Side-chain swaps in a minibinder for a bacterial squalene cyclase domain protein

The target was a bacterial squalene cyclase C-terminal domain-containing protein.

Target sequence: MSSIQRLKARVTPTGGFSPTGSSREDRPDATAWAILLLAAVHPGSELLEPARTRLVHYQLNDGRVVISLNYPEVFWPTALAILAWHPSPAHQVYQTKAVEFLLNTTGKHWIRTSDSPVAHDTALRGWPWIEHTHSWVEATALAMLALYTVGRGEHARVKEAIALLLDRQLPHGGWNYGNTLVFGHELWPSPEDTGAALTALAGQVAEAAVQRSLEYLATRVTRIRTPIALGWSLLGLKAWGKLPKDAHAWIEETLRRESRYGEYDTASLCLLLASQVELQGLSPRH

Starting minibinder: SAEEIRKKLAKMVKAVADGESKDLNTDMEALSFVKSDALEKAPNDETELKLTKLKSSFIFGNPPELAKQILRYSENGGELDIPI

Structure prediction before any mutation:
């Protein structure tokens, strides 16, 4: 409840949500995450539809939703906007344009050569953070979840993204940003990327295919008290029916650490709280 | 070795750090390794907070600042010199 009051205090005069308590400017990522969390806990809130309408301000003619109108290449908020506009009949036309943008956009892809510095299948098409860059695990996971939410889970691009995530699963469990080896060096896993990948794969692959990643994350999560890493870790485990009993206590501890760690931005705060509610699009029953 | 890979990554990103290139494609390789290397050494909350700030430089479109941070990481022998 007090955390929800903190979230509502981030609303700005535009109807969007600011990334910090000191900012008067809304940002699309903060706005989208705030809509997702608020819709789950207060579905009748008067804040929801104005915030959804504010996201339209950041949509360009090709359907992308950008972080800023000054940086149109930074379109990773598109997947978040699709999630945030569901289910709002008033915003369905904008959601449809954003879906078409995602289906017509990929991360860079190519046929890997034998002298490549990386070992993953570079020909698989996922989604990037920024135009003209590689597919990243988290950005791909978010796009998959957005497409699932709007009933496009059987699309060929989602099937290819499932293959991409499985190809990039580390040999000893977990995921990093999007590489497995760099210059022949095997990478260590990242809790937030592991959580995001597990969330997007839930209901899509057999548990055996991700068992080593579930085991990695179940062990690692017990020591995490930062909002993004804990938030994604708990969401990933929850999506596979493995939400730890102590999750609430760890979230409360992480909130108490804000005085030491610095102010959590709106997206991080929402992500930290997300496993404690039933978010549309991030639930196990895509 | 980790030191040799840090040096290779520093060379790859130097043109971006000096403002001579806007090629962001090597940034995923560099960030992936930096995250891996830092977490292997110190899998704690402070490292996670610093890595979040580093990633934010990329996803919010600040390639010269990101590249400078990667260069500092290599020069510091694999220490994240990023204020919390």

All structures and binding outcomes described here were computed by a model, and none was measured.

Round 1 made the swap F60I in the binder's third helix, and computed binding went down sharply. F60 had rested against target R27, I67 and W76, whereas the variant could not be placed reliably on the target. A flat ring can lie against arginine and tryptophan, and the smaller, branched isoleucine probably could not cover the same surface.

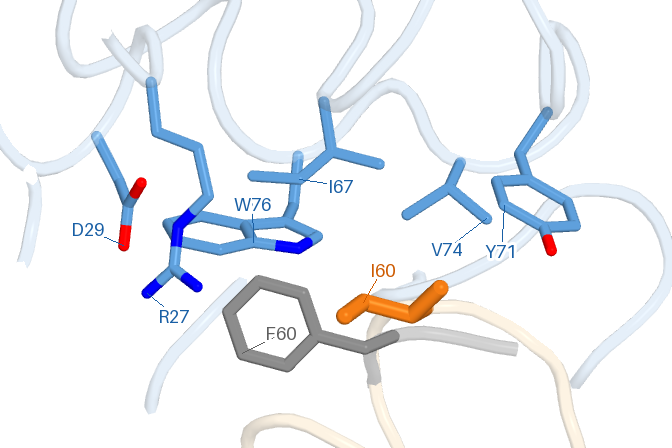
F60I near target R27, I67 and W76, with the old side chain in gray, the new one in orange and target residues in blue. Here and below, any dashes link polar atoms that lie close in one sampled model; the text follows the consensus of the predictions, so the two can differ.

Round 2 combined F33L, F58H and I84M, giving what was expected to be a much weaker binder. L33 lost the contact F33 had made with target H185. F58 had nestled among target W129, I130, T133 and W136, but the more polar H58 only grazed I130. Position 84 remained marginal. The lost phenylalanine packing was the likeliest cause, though no swap was tested alone.

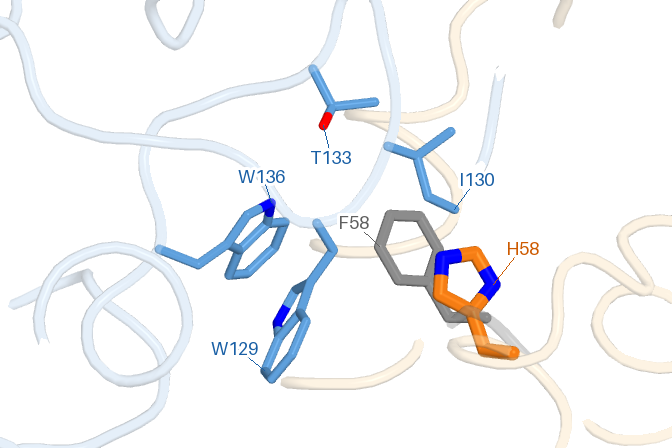
F58H beside target W129, I130, T133 and W136.

Round 3 tried K8Y, L49Y and I59W, and computed binding fell steeply. K8 had touched target F183, L49 had met target T226 and Y261, and I59 had lain against target W76 and W129. The larger rings may have crowded these sites, but no dependable complex emerged to show where.

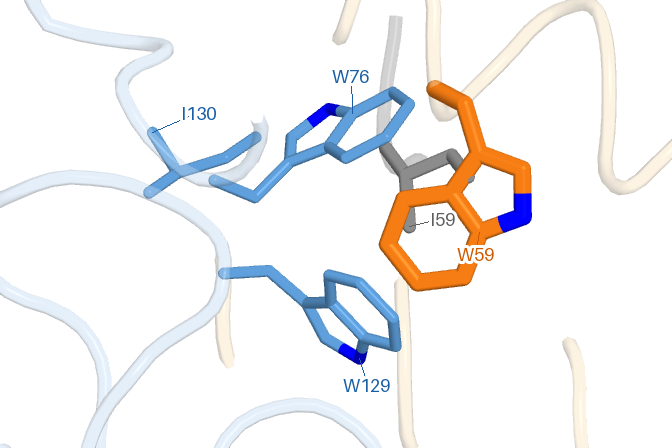
I59W with target W76, W129 and I130.

In round 4, L39F in the second helix was expected to make a far weaker binder. L39 had brushed target W188 and P189, while F39 found no lasting partner. Binder S32 also lost its backbone hydrogen bond to target N176. These small changes did not explain so large a drop.

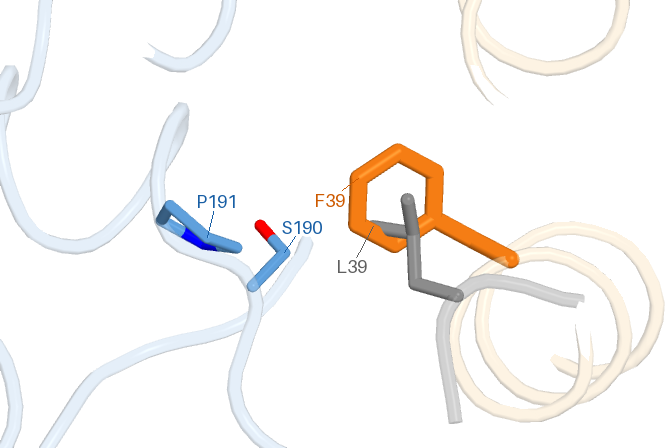
L39F near target S190 and P191, with the old binder laid onto the new pose.

Round 5 introduced S36R, K55W and F60D, and computed binding dropped heavily. S36 had hydrogen-bonded to the backbone of target W188, and K55 had formed a salt bridge with target E138. The swaps removed that small hydroxyl-bearing side chain, that positive charge and the F60 ring. Any of these losses could have mattered, and the variant had no trustworthy binding position.

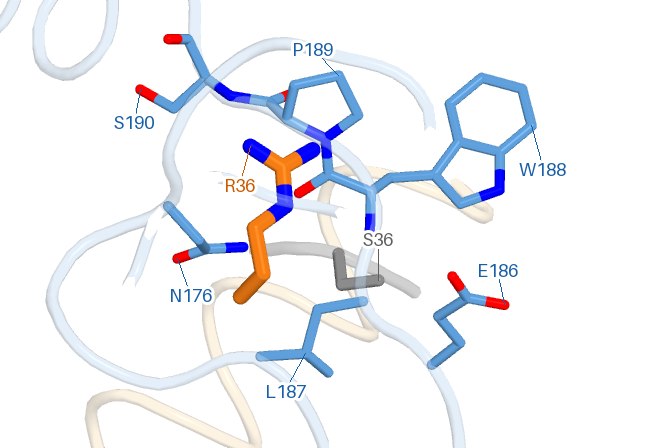
S36R near target L187, W188 and S190, with the variant laid onto the earlier design's pose.

Round 6 made the swap E29I in the second helix, and computed binding went up. E29 had packed against target V118, and I29 reached P117 and V182 as well. This nonpolar patch probably suited a hydrocarbon side chain better than a carboxylate, which is costly to remove from water. The gain came despite lost hydrogen bonds from binder S32 and K35, and the E29I variant became the best design so far and the new base for swaps.

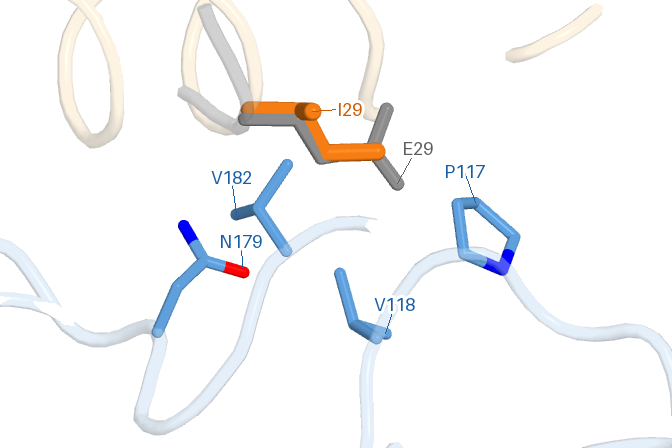
E29I among target P117, V118 and V182.

Round 7 added I59K, and the result was expected to be a much weaker binder. K59 kept both the packing against target W76 and W129 and the backbone hydrogen bond to W76. Farther away, binder K35 lost its salt bridge to target E192, and binder E40 left target W188. The contacts at position 59 itself offered no explanation.

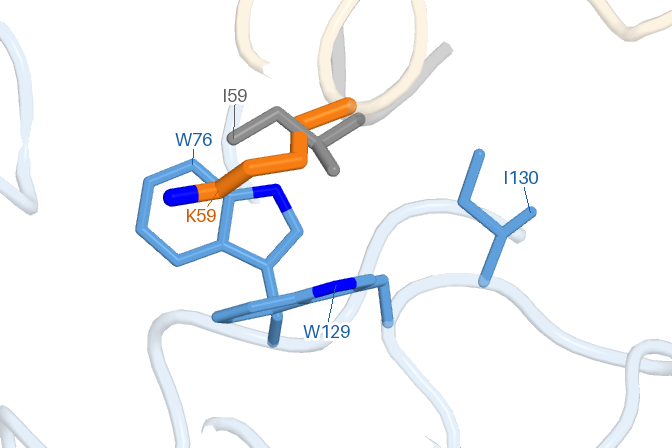
I59K beside target W76, W129 and I130.

With L49M in round 8, computed binding went down. Both side chains lay against target T226 and Y261 from the third helix, so the contacts did not distinguish them. Methionine is more flexible than leucine and may have paid more to settle into the same place.

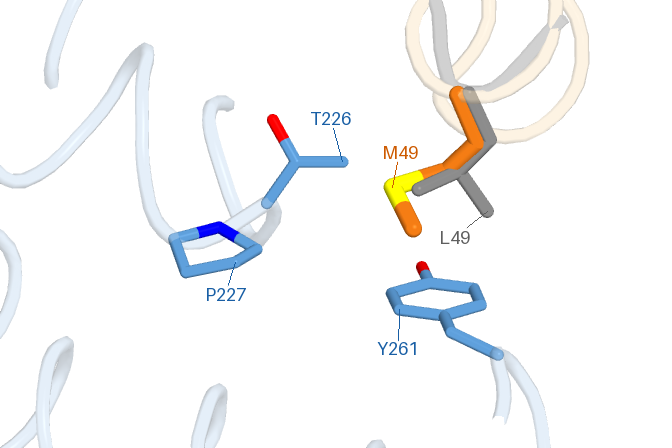
L49M with target T226, P227 and Y261.

Round 9 brought together L39P, F58I and F60I, and computed binding fell far below that of the best design so far. L39 had been resting on target W188, F58 on the patch around target W129, and F60 on the one around target W76. No reliable complex remained. Proline tends to disrupt helices and may have added to the damage, but F60I alone had already been costly.

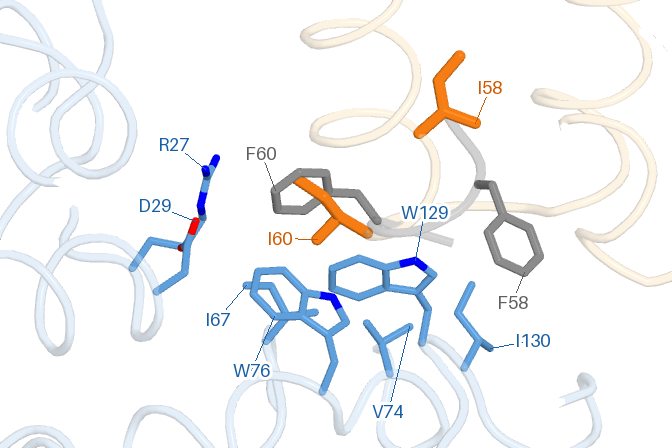
F60I and F58I near target R27, W76, W129 and I130.

Round 10 tested K55L, I59W and G61Y, which were expected to give a far weaker binder. Leucine could not replace the salt bridge from K55 to target E138. The other swaps added bulk where I59 had met target W76 and where G61, in a loop, had skimmed target V74 and I130. The variant's placement was too uncertain to separate these possible causes.

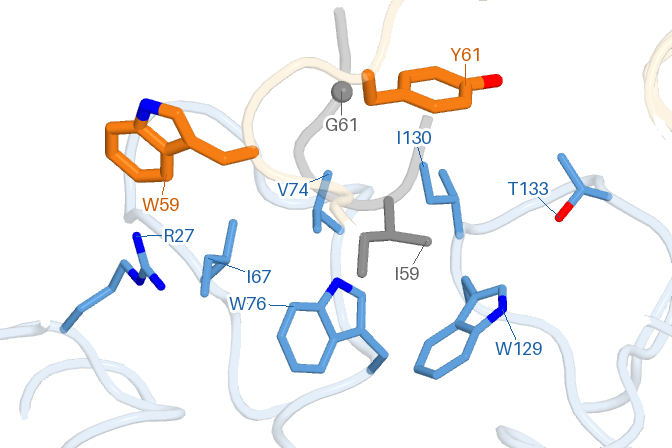
I59W and G61Y near target V74, W76 and I130, with the variant laid onto the earlier design's pose.

In round 11, K8Y, L9Y and L39Y lowered computed binding. Y8 stayed on target F183, Y9 gained fuller contact with target V182 and F183, and Y39 met target P191 instead of W188. Meanwhile binder M12 lost target F183, among other shifts. The tyrosines may have made their contacts at their neighbors' expense.

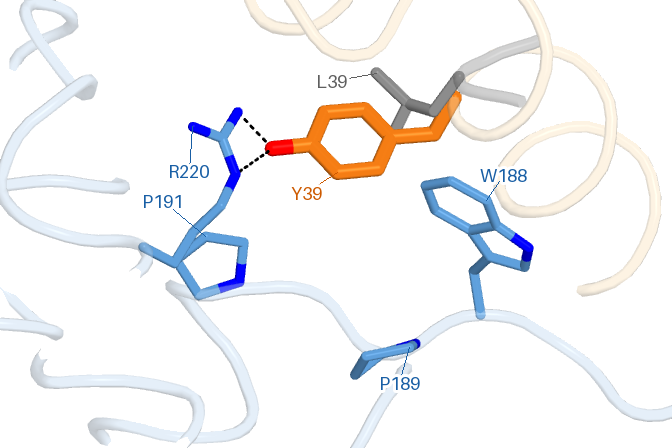
L39Y among target W188, P189, P191 and R220.

Round 12 combined F33D, E40K and E48W, and computed binding went down greatly. The original residues had touched target H185, W188 and T226, respectively, and the variant found no convincing position. E48 had sat near the like charge of target E192, but any relief from removing it was apparently outweighed, perhaps by tryptophan's bulk or by the acid replacing the F33 ring.

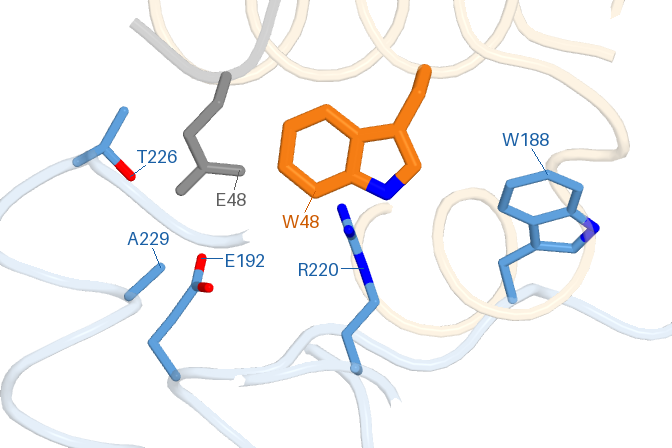
E48W near target E192, R220 and T226, with the variant laid onto the earlier design's pose.

The round 13 variant, with S32V, T52E and F60Q, was expected to be a much weaker binder. V32 added packing against target Y177 and L187 but lacked serine's hydrogen bond to target N179. E52 made firmer contact with target I228, while Q60 only brushed target R27 and Y71. The added contacts seemingly could not repay the missing ring and hydroxyl, in keeping with the other replacements of F60.

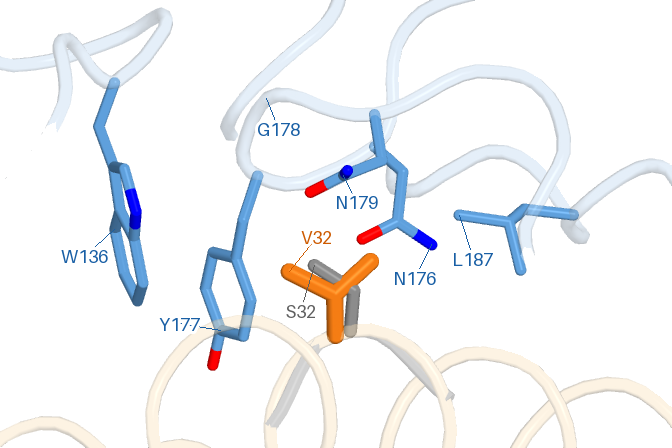
S32V beside target Y177, N179 and L187.

Round 14 introduced D27Y, M28F and I59R, and the design was expected to be a stronger binder. Position 27 had no stable target contact before or after. F28 kept methionine's contacts with target H134, W136 and G178 and its backbone hydrogen bond to N179, while adding packing against H120, Y177 and N179. R59 preserved the contacts with target W76 and W129.

A ring filling the aromatic pocket around position 28 was a plausible source of the gain, but no variant isolated it. Arginine's flat charged group may also have suited the tryptophans better than lysine's tip had. All three swaps joined E29I in the best design so far.

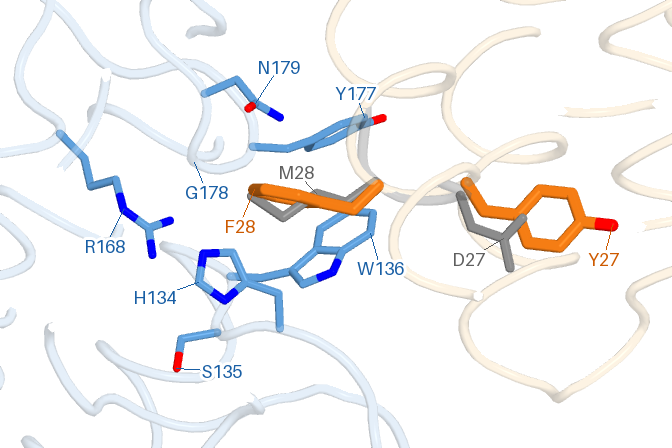
M28F and D27Y with target H134, W136, Y177 and N179.

Round 15 tried L66A in the fourth helix, and computed binding stayed about level. Neither side chain made lasting contact with the target, and the few shifts elsewhere seemed to matter little. L66 was retained.

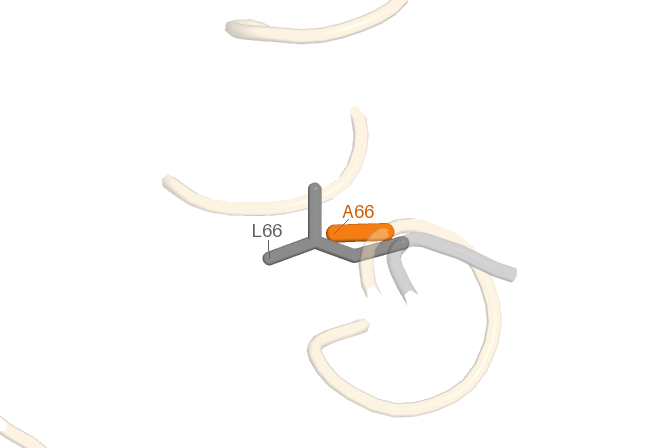
L66A, with no target residue close enough to be drawn.

The best design overall came from round 14. It carried D27Y, M28F, E29I and I59R and was expected to be a stronger binder than the starting design.

Final sequence: SAEEIRKKLAKMVKAVADGESKDLNTYFIALSFVKSDALEKAPNDETELKLTKLKSSFRFGNPPELAKQILRYSENGGELDIPI

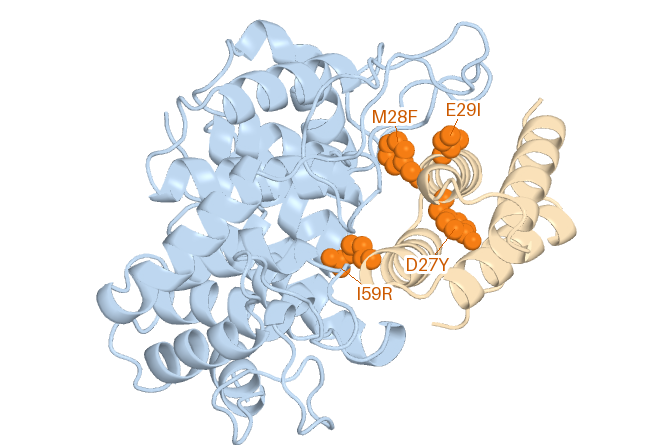
The whole final complex, with the target in pale blue, the binder in pale orange and side chains that differ from the start as orange spheres.

The predictions favored an interface carried by the binder's second and third helices, with I5, K8, L9 and M12 of the first helix covering target F183. The clearest preferences were for phenylalanine at binder position 60, against target R27, I67 and W76, and for nonpolar isoleucine at 29, beside target V118 and V182. Leucine was preferred to methionine at 49. Combined swaps gave less direct support to phenylalanines at 28, 33 and 58.

The favored design also kept polar partners: small serines at binder positions 32 and 36 for hydrogen bonds, and salt bridges from binder K35, D45, E48 and K55 to target E192, R257, R220 and E138, respectively. At position 59, isoleucine was accommodated, as was arginine alongside its companion swaps, but lysine fared poorly, as did both combinations containing tryptophan. The predictions argued against replacing the interface phenylalanines, putting a ring or proline at 39, and trading established polar contacts for nonpolar bulk.